# Fitting a minibinder to a DUF4123 protein

How does a small helical protein grip a surface where greasy patches sit beside charged side chains? Covering nonpolar atoms is usually favorable, but a polar group that loses its water needs a new partner. That is the problem posed by this site on a DUF4123 domain-containing protein from Acidihalobacter.

The target sequence: MSDPLADLERLASTHPADALLLIAPADHPLSRRLAASGIRPCADARRLLDHPPPRRYPLVLIAGSLETLSRTAGERLIAALRDIHADTLYCLVDADTWPAPDMAALGLRAVGVYPRAAGRLALYHFDLYDYKRTPDWLNARFWAHPERWDKTRW

The starting binder, 66 residues long: NEEEKKFYREVFKNLIKHEPKDSIYYSELIKKSKDEEKKEYYIKAFKNTVKFYVRRILETAEFLAQ

Backbone model:
């Protein structure tokens, strides 16, 4: 029922274009929606591993890109973004390709699961400020309830 | 509860599987980097990744021991 692209577009609209890093193919629906706001995607996610962004961004959005990487390359990209380049990170991914335990090991919490005609999309989130302030084991209740992933707390 | 523990056992398996691979990867990149700016970036990435894995491993073990 909810539309992750509309939700991410709404989130992006709360940031100046230069405060946002979009990692997505140029023809991805999210890239097309955000183009009107002057946001240009980084369409070559693998290149970021060798040529990382030169700065930290308040908001990093990934869509349609993790599926094009090897698991190891995608994990390393997420880790670099999580640790160095993002205050807040959202990943929209194919849920079958990137299962919740794999993302949780990377520190990402599922905040939405969206049915499709073929499979499911999942939206994962990391917030550096929340992570530093509250260790995972103090919020184990929050991450220990995967059945609550359709309850969004943006 | 048992469903939460099953989930976090799988999380733990992923953590211990991947930490050595990332440590080896960054140590090799640091050794091979000729560009000082790239080398400093990989040192930063290595340190942060190790901190993250240590914290996540401890957090997950604490949950599972409840």
């Amino acid at each position: 029922m909810s539309d992750p692209l509309a939700d991410l577009e709404r989130l992006a609209s709360t940031h100046p274009a230069d405060a946002l890093l979009l990692i997505a193919p140029a023809d991805h629906p999210l890239s097309r929606r955000l183009a009107a706001s002057g946001i240009r995607p980084c369409a070559d996610a693998r290149r970021l591993l060798d040529h990382p962004p030169p700065r930290r961004y308040p908001l990093v959005l990934i869509a349609g890109s993790l599926e094009t990487l090897s698991r190891t390359a995608g994990e390393r990209l997420i880790a670099a973004l999580r640790d160095i380049h993002a205050d807040t990170l959202y990943c929209l991914v194919d849920a079958d390709t990137w299962p919740a335990p794999d993302m949780a090991a990377l520190g990402l919490r599922a905040v939405g699961v969206y049915p499709r005609a073929a499979g499911r999309l999942a939206l994962y989130h990391f917030d550096l400020y929340d992570y530093k302030r509250t260790p995972d084991w103090l919020n184990a209740r929050f991450w220990a309830h995967p059945e609550r992933w359709d309850k969004t707390r943006w | 509860n048992e469903e939460e523990k099953k989930f976090y056992r799988e999380v733990f398996k992923n953590l211990i599987k991947h930490e050595p691979k990332d440590s080896i990867y960054y140590s090799e990149l640091i050794k091979k980097s000729k560009d000082e700016e790239k080398k400093e970036y990989y040192i930063k990435a290595f340190k942060n990744t190790v901190k993250f894995y240590v914290r996540r491993i401890l957090e997950t073990a604490e949950f599972l021991a409840q």

All structures and binding outcomes here are computed predictions, with no experiment behind them. Every substitution is in the binder, and each variant is built on and compared with the current lead, the best design so far.

## 1. Position 22

Is histidine in place of Asp22 enhancing, neutral or detrimental? Neutral, by prediction, so the starting design remains the current lead.

Asp22, in the first helix, forms a salt bridge with target Arg76. Histidine instead rests against target Glu75 and Arg76, while binder Lys21 gains a salt bridge to Glu75. The gains and losses may roughly cancel.

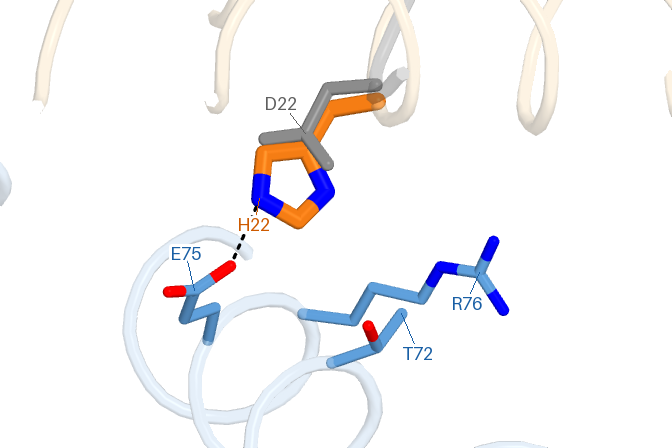
Histidine in place of Asp22 near target Thr72, Glu75 and Arg76, with the old side chain gray, the new one orange and target residues blue. The close-ups each come from a single predicted structure, whose polar contacts are dashed; the description keeps to bonds found in a majority of the models.

## 2. Position 52

Is binding impaired by tyrosine in place of Phe52? Yes, it is predicted to be impaired, and the variant is dropped.

From the second helix, Phe52 nestles among target Arg82, Ala105, Leu106, Gly107 and Tyr131. With tyrosine, no reliable binding arrangement emerges. Perhaps the added hydroxyl finds neither room nor a partner in this pocket.

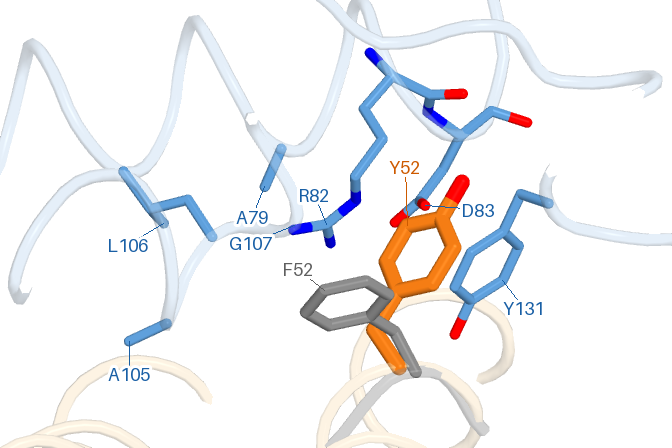
Tyrosine in place of Phe52, overlaid on the earlier pose near target Arg82, Leu106, Gly107 and Tyr131.

## 3. Position 14

Does serine in place of Asn14 loosen the hold on the target? No, the modelled hold becomes firmer, and this variant becomes the current lead.

Both side chains touch target Asp102 and hydrogen-bond to it. Serine does so with less bulk, which may let the first helix settle better: binder Glu4 now reaches target Arg141, and binder Tyr8 reaches target Ala140.

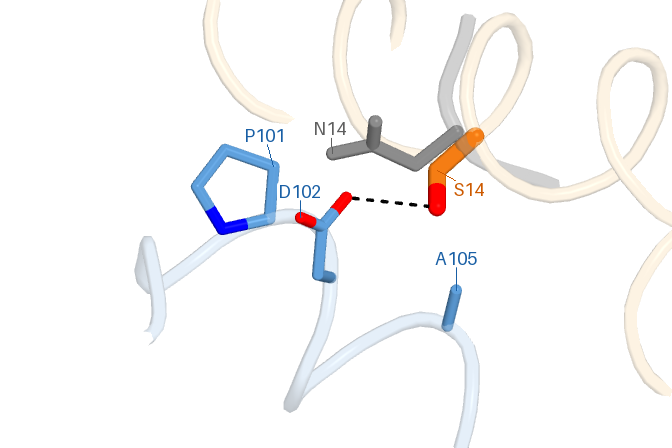
Serine in place of Asn14 beside target Pro101, Asp102 and Ala105.

## 4. Positions 52 and 55

Do tryptophan in place of Phe52 and aspartate in place of Arg55 reduce binding? Yes, predicted binding falls sharply, and neither is kept.

Tryptophan retains the pocket contacts, reaches target Phe126 and hydrogen-bonds to the backbone of target Ala105. Arg55 lies along target Tyr131 and hydrogen-bonds to its backbone, whereas the short aspartate only grazes it. Either a crowded pocket or that lost grip could be responsible.

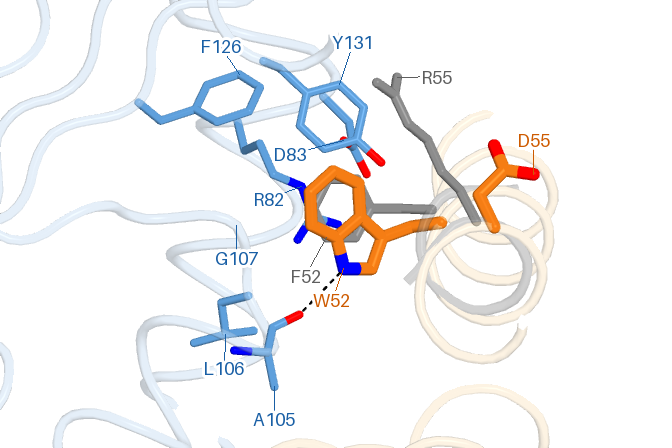
Tryptophan in place of Phe52 and aspartate in place of Arg55, near target Ala105, Phe126 and Tyr131.

## 5. Positions 41 and 52

What do lysine in place of Tyr41 and alanine in place of Phe52 do to binding? They severely impair it in the model, so the current lead stands.

Tyr41, in the second helix, covers target Pro52, Ile84 and His85 and hydrogen-bonds to His85. The variant has no dependable pose. Removing two rings probably strips away much of the packing, though their shares cannot be separated.

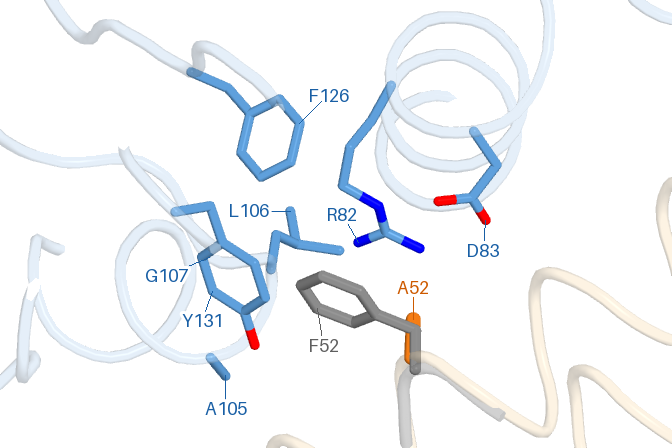
Alanine in place of Phe52, overlaid on the earlier pose near target Arg82, Leu106 and Tyr131.

## 6. Position 10

Is a variant with tyrosine in place of Glu10 worth making for tighter binding? No, it is expected to bind worse and is set aside.

Glu10 leans on target Pro101. Tyrosine keeps that contact and hydrogen-bonds to target Asp102, but binder Ser14 loses its own bond to Asp102, and the backbone of binder Lys21 loses one to target Arg76. The new bond seems to displace better ones.

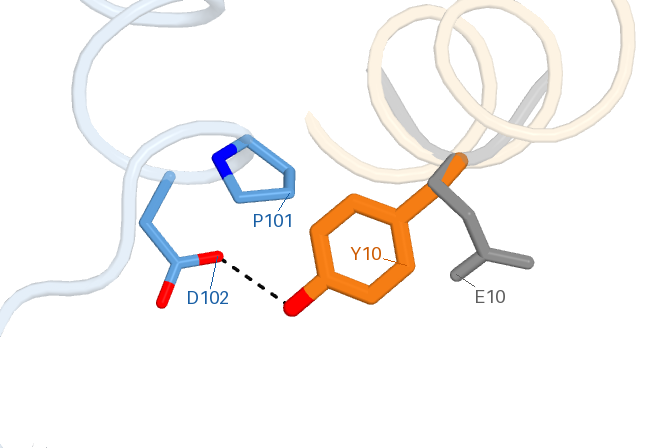
Tyrosine in place of Glu10 beside target Pro101 and Asp102.

## 7. Position 44

Does leucine in place of Lys44 count as enhancing, neutral or detrimental? The computed effect is neutral, and the current lead is unchanged.

Both residues touch target Ile84, a natural nonpolar partner for leucine. Binder Leu58 gains contact with target Trp137, but the start of the first helix loses contact with target Ala140, Arg141 and Trp143, possibly offsetting any benefit.

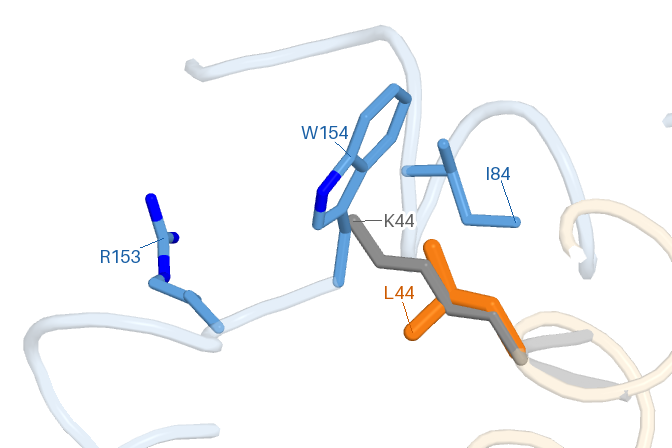
Leucine in place of Lys44 near target Ile84, Arg153 and Trp154, with the old binder overlaid on the new pose.

## 8. Position 18

Is binding impaired by leucine in place of His18? Not at all: it is predicted to improve, making this the current lead.

His18 only brushes target Glu75. Leucine fits against both Glu75 and target Leu106, plausibly extending the nonpolar core of the interface. Nearby, binder Lys21 gains a hydrogen bond to target Thr72 and a salt bridge to Glu75.

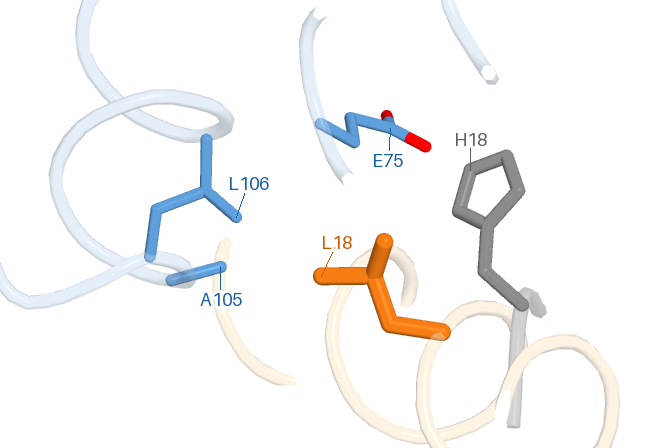
Leucine in place of His18 among target Glu75, Ala105 and Leu106.

## 9. Positions 48 and 53

Do proline in place of Asn48 and lysine in place of Tyr53 weaken the binder's hold? Yes, the modelled hold is greatly reduced, and both are discarded.

Asn48 rests on target Asp83, while Tyr53 skims target Ala79, Arg82, Ala105 and Leu106. The variant cannot be placed with confidence. Proline may disrupt the second helix, and lysine may bring unwelcome charge to a largely nonpolar patch.

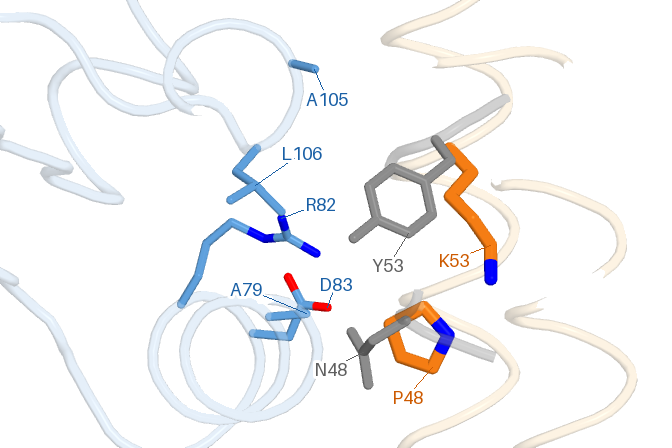
Proline in place of Asn48 and lysine in place of Tyr53, overlaid on the earlier pose near target Ala79, Arg82 and Asp83.

## 10. Positions 21 and 52

Do tryptophan in place of Lys21 and tryptophan in place of Phe52 reduce binding? Yes, by a wide predicted margin, so neither goes forward.

No trustworthy pose results. Tryptophan cannot reproduce the salt bridge from Lys21 to target Glu75, and the larger ring at 52 may strain the pocket around target Leu106. Either could explain the loss.

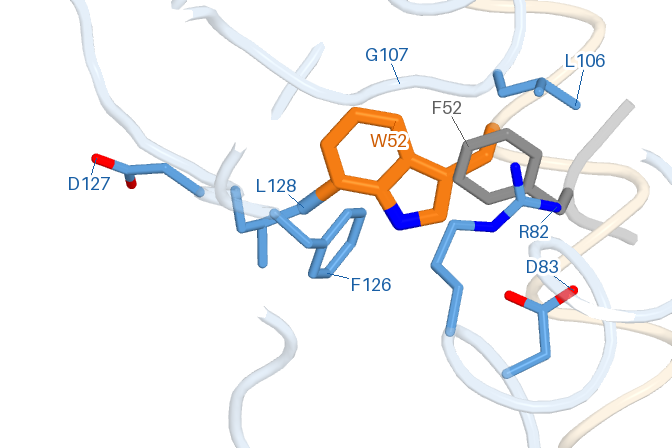
Tryptophan in place of Phe52 near target Arg82, Leu106 and Phe126.

## 11. Positions 17 and 44

What do arginine in place of Lys17 and leucine in place of Lys44 do to binding? They are predicted to enhance it, and both enter the current lead.

Lys17 has no steady partner, while arginine just reaches target Asp102, whose charge complements it. Leu44 keeps the contact with target Ile84. Leucine alone was neutral on an earlier lead, hinting that arginine or the combination matters, though so light a contact explains little.

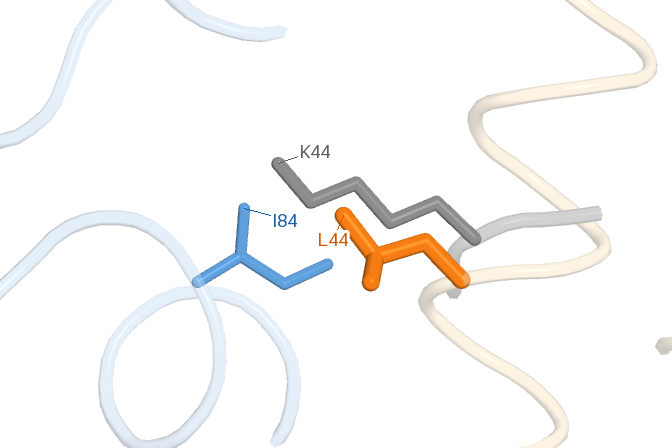
Leucine in place of Lys44 beside target Ile84.

## 12. Positions 10 and 22

Is a variant with lysine in place of Glu10 and histidine in place of Asp22 worth making? Likely so: computed binding improves, and it becomes the current lead.

Lysine still leans on target Pro101, histidine again trades the salt bridge for packing on target Glu75 and Arg76, and binder Leu18 gains target Ala105. Removing two negative charges near the target's Asp102 and Glu75 may ease repulsion. Histidine alone was neutral earlier, but lysine is not tested separately.

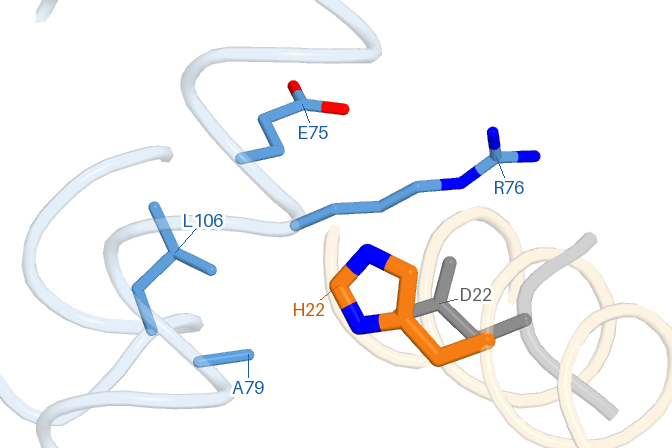
Histidine in place of Asp22 near target Glu75, Arg76, Ala79 and Leu106.

## 13. Position 37

Is lysine in place of Glu37 enhancing, neutral or detrimental? It is modelled as neutral and is not adopted.

Neither side chain makes lasting contact with the target, which probably explains why reversing this charge matters so little.

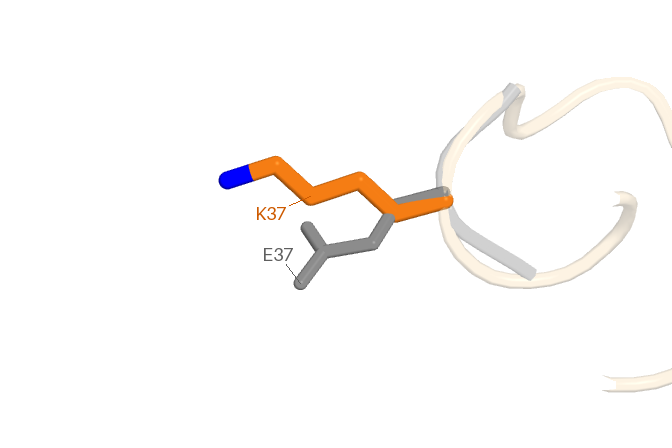
Lysine in place of Glu37, with no target residue close enough to draw.

## 14. Positions 7 and 15

Is binding impaired by histidine in place of Phe7 and phenylalanine in place of Leu15? Yes, heavily so in the prediction, and the current lead stays.

Phe7 spans target Ala100, Pro101 and Ala104, but the smaller, more polar histidine reaches only Pro101. Phe15 touches target Ala105 as leucine does, while binder Arg56 loses its hydrogen bond to the Ala104 backbone. Thinner packing at 7 and extra bulk at 15 are both plausible causes.

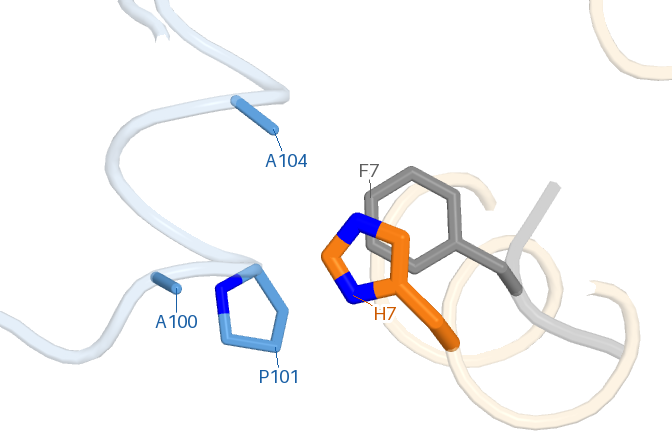
Histidine in place of Phe7 beside target Ala100, Pro101 and Ala104.

## 15. Positions 15 and 50

Do glutamine in place of Leu15 and threonine in place of Val50 loosen the hold? No, the predicted hold is about the same, and neither is carried forward.

Glutamine maintains contact with target Ala105, and position 50 has no steady partner either way. Binder Thr49 gains hydrogen bonds to target Arg82 and Asp83. These may compensate as binder Arg17 loses a salt bridge to target Asp102 and binder Arg56 loses its bond to target Ala104.

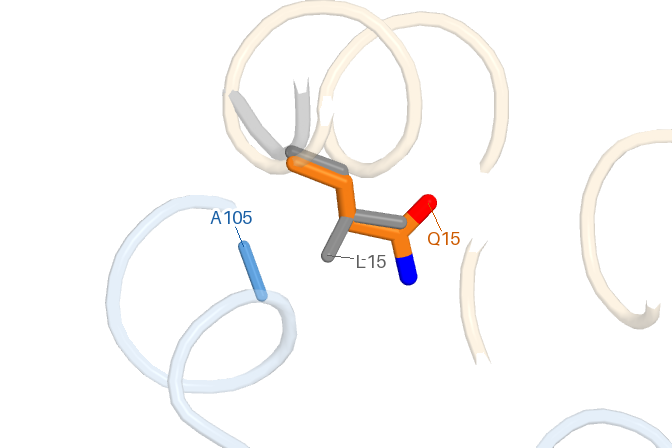
Glutamine in place of Leu15 beside target Ala105.

## 16. Positions 55 and 56

Do lysine in place of Arg55 and aspartate in place of Arg56 reduce binding? Yes, computed binding drops steeply, and the pair is rejected.

The arginines hydrogen-bond to the backbones of target Tyr131 and Ala104, respectively, and Arg56 forms a salt bridge with target Asp136. The variant finds no convincing pose. Aspartate at 56 would replace that attraction with repulsion, a likely contributor.

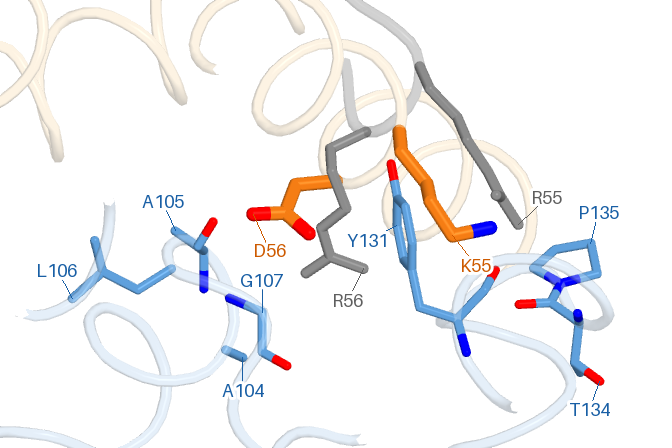
Lysine in place of Arg55 and aspartate in place of Arg56, overlaid on the earlier pose near target Ala104 and Tyr131.

## 17. Position 38

What does tyrosine in place of Lys38 do to binding? It leaves predicted binding essentially unchanged, so the current lead remains.

Lys38 has no regular partner here, whereas tyrosine hydrogen-bonds to target His51. The binder shifts, gaining a bond from its Thr49 to target Arg82 but losing the bridge from its Arg17 to target Asp102. The exchange appears even.

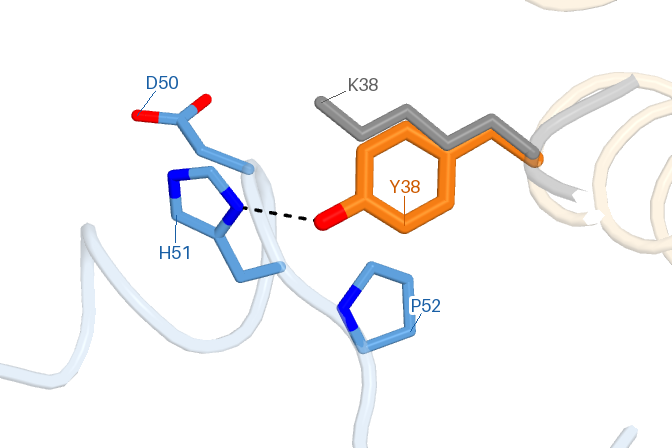
Tyrosine in place of Lys38 near target Asp50, His51 and Pro52, with the old binder overlaid on the new pose.

## 18. Positions 49 and 55

Is a variant with serine in place of Thr49 and lysine in place of Arg55 worth making? Probably not: modelled binding looks unchanged, and it is passed over.

Thr49 grazes target Arg82 and Asp83, and serine grazes only Asp83. Lysine still lies along target Tyr131, though the backbone hydrogen bond disappears, as does binder Arg17's bridge to target Asp102. This tolerance for lysine points to Asp56 as the main problem in variant 16.

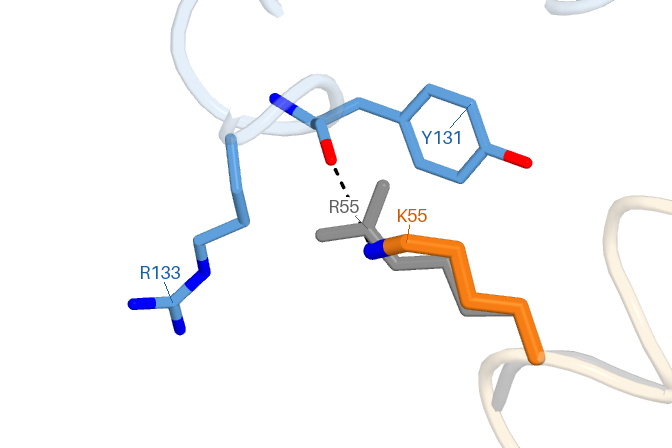
Lysine in place of Arg55 near target Tyr131 and Arg133, with the old binder overlaid on the new pose.

## 19. Positions 7 and 49

Are tyrosine in place of Phe7 and arginine in place of Thr49 enhancing, neutral or detrimental? Strongly detrimental, by prediction, and neither is retained.

Tyrosine keeps target Ala100 and Pro101 but loses Ala104. Arginine gains a salt bridge to target Asp83 and a hydrogen bond to the backbone of target Ala79, yet sits near the like charge of target Arg82. Binder Arg17 again loses target Asp102. Lost packing, repulsion or both may outweigh the new bonds.

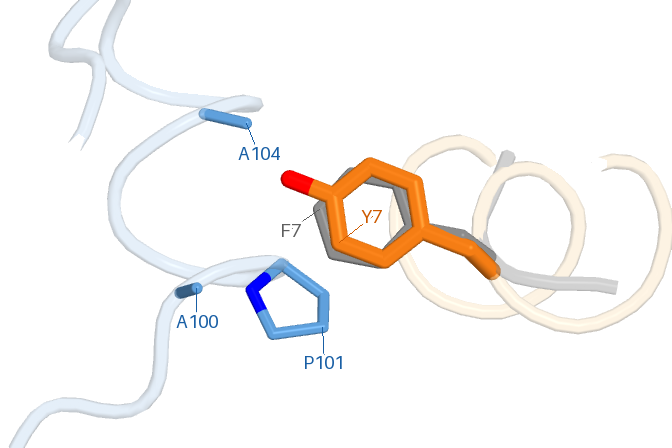
Tyrosine in place of Phe7 beside target Ala100, Pro101 and Ala104.

## What this target wants from a binder

The best design is variant 12, which carries Lys10, Ser14, Arg17, Leu18, His22 and Leu44. It has a confidently modelled interface and is predicted to bind far better than the start.

Its sequence: NEEEKKFYRKVFKSLIRLEPKHSIYYSELIKKSKDEEKKEYYILAFKNTVKFYVRRILETAEFLAQ

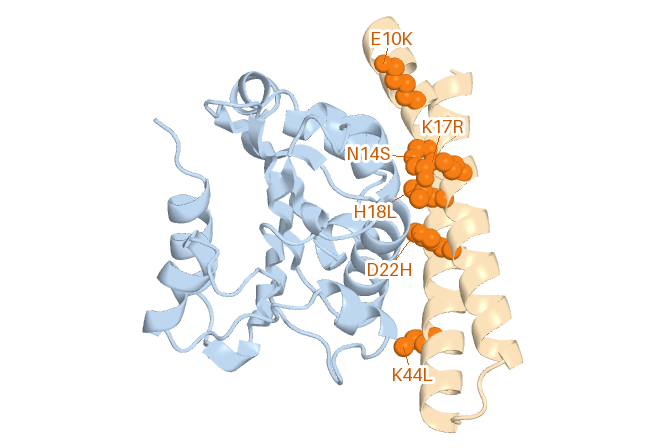
The whole final complex, with the target pale blue, the binder pale orange and side chains that differ from the start as orange spheres.

The predictions favor a nonpolar core. Binder Phe52 fills the pocket by target Leu106 and Tyr131, Phe7 and Val11 cover target Pro101 and Ala104, and Leu18 meets target Ala105 and Leu106. Binder Tyr41 and Leu44 cover target Ile84. Every variant replacing Phe52 or Phe7 fares worse, although only tyrosine at 52 is tested alone.

Around that core, the models favor a small hydrogen-bond donor at binder position 14 and positive side chains facing the target's acids: Arg17 toward Asp102 and Glu75, Lys21 toward Glu75, and Arg56 toward Asp136. A long, positive side chain at 55 suits target Tyr131. Binder positions 37, 38 and 50 appear more forgiving.

The predictions argue against tyrosine at 10 or 52 and, less directly, against aspartate at 55 or 56, proline within the second helix and arginine beside target Arg82. A new hydrogen bond appears to be worth little if it costs existing packing or bonds.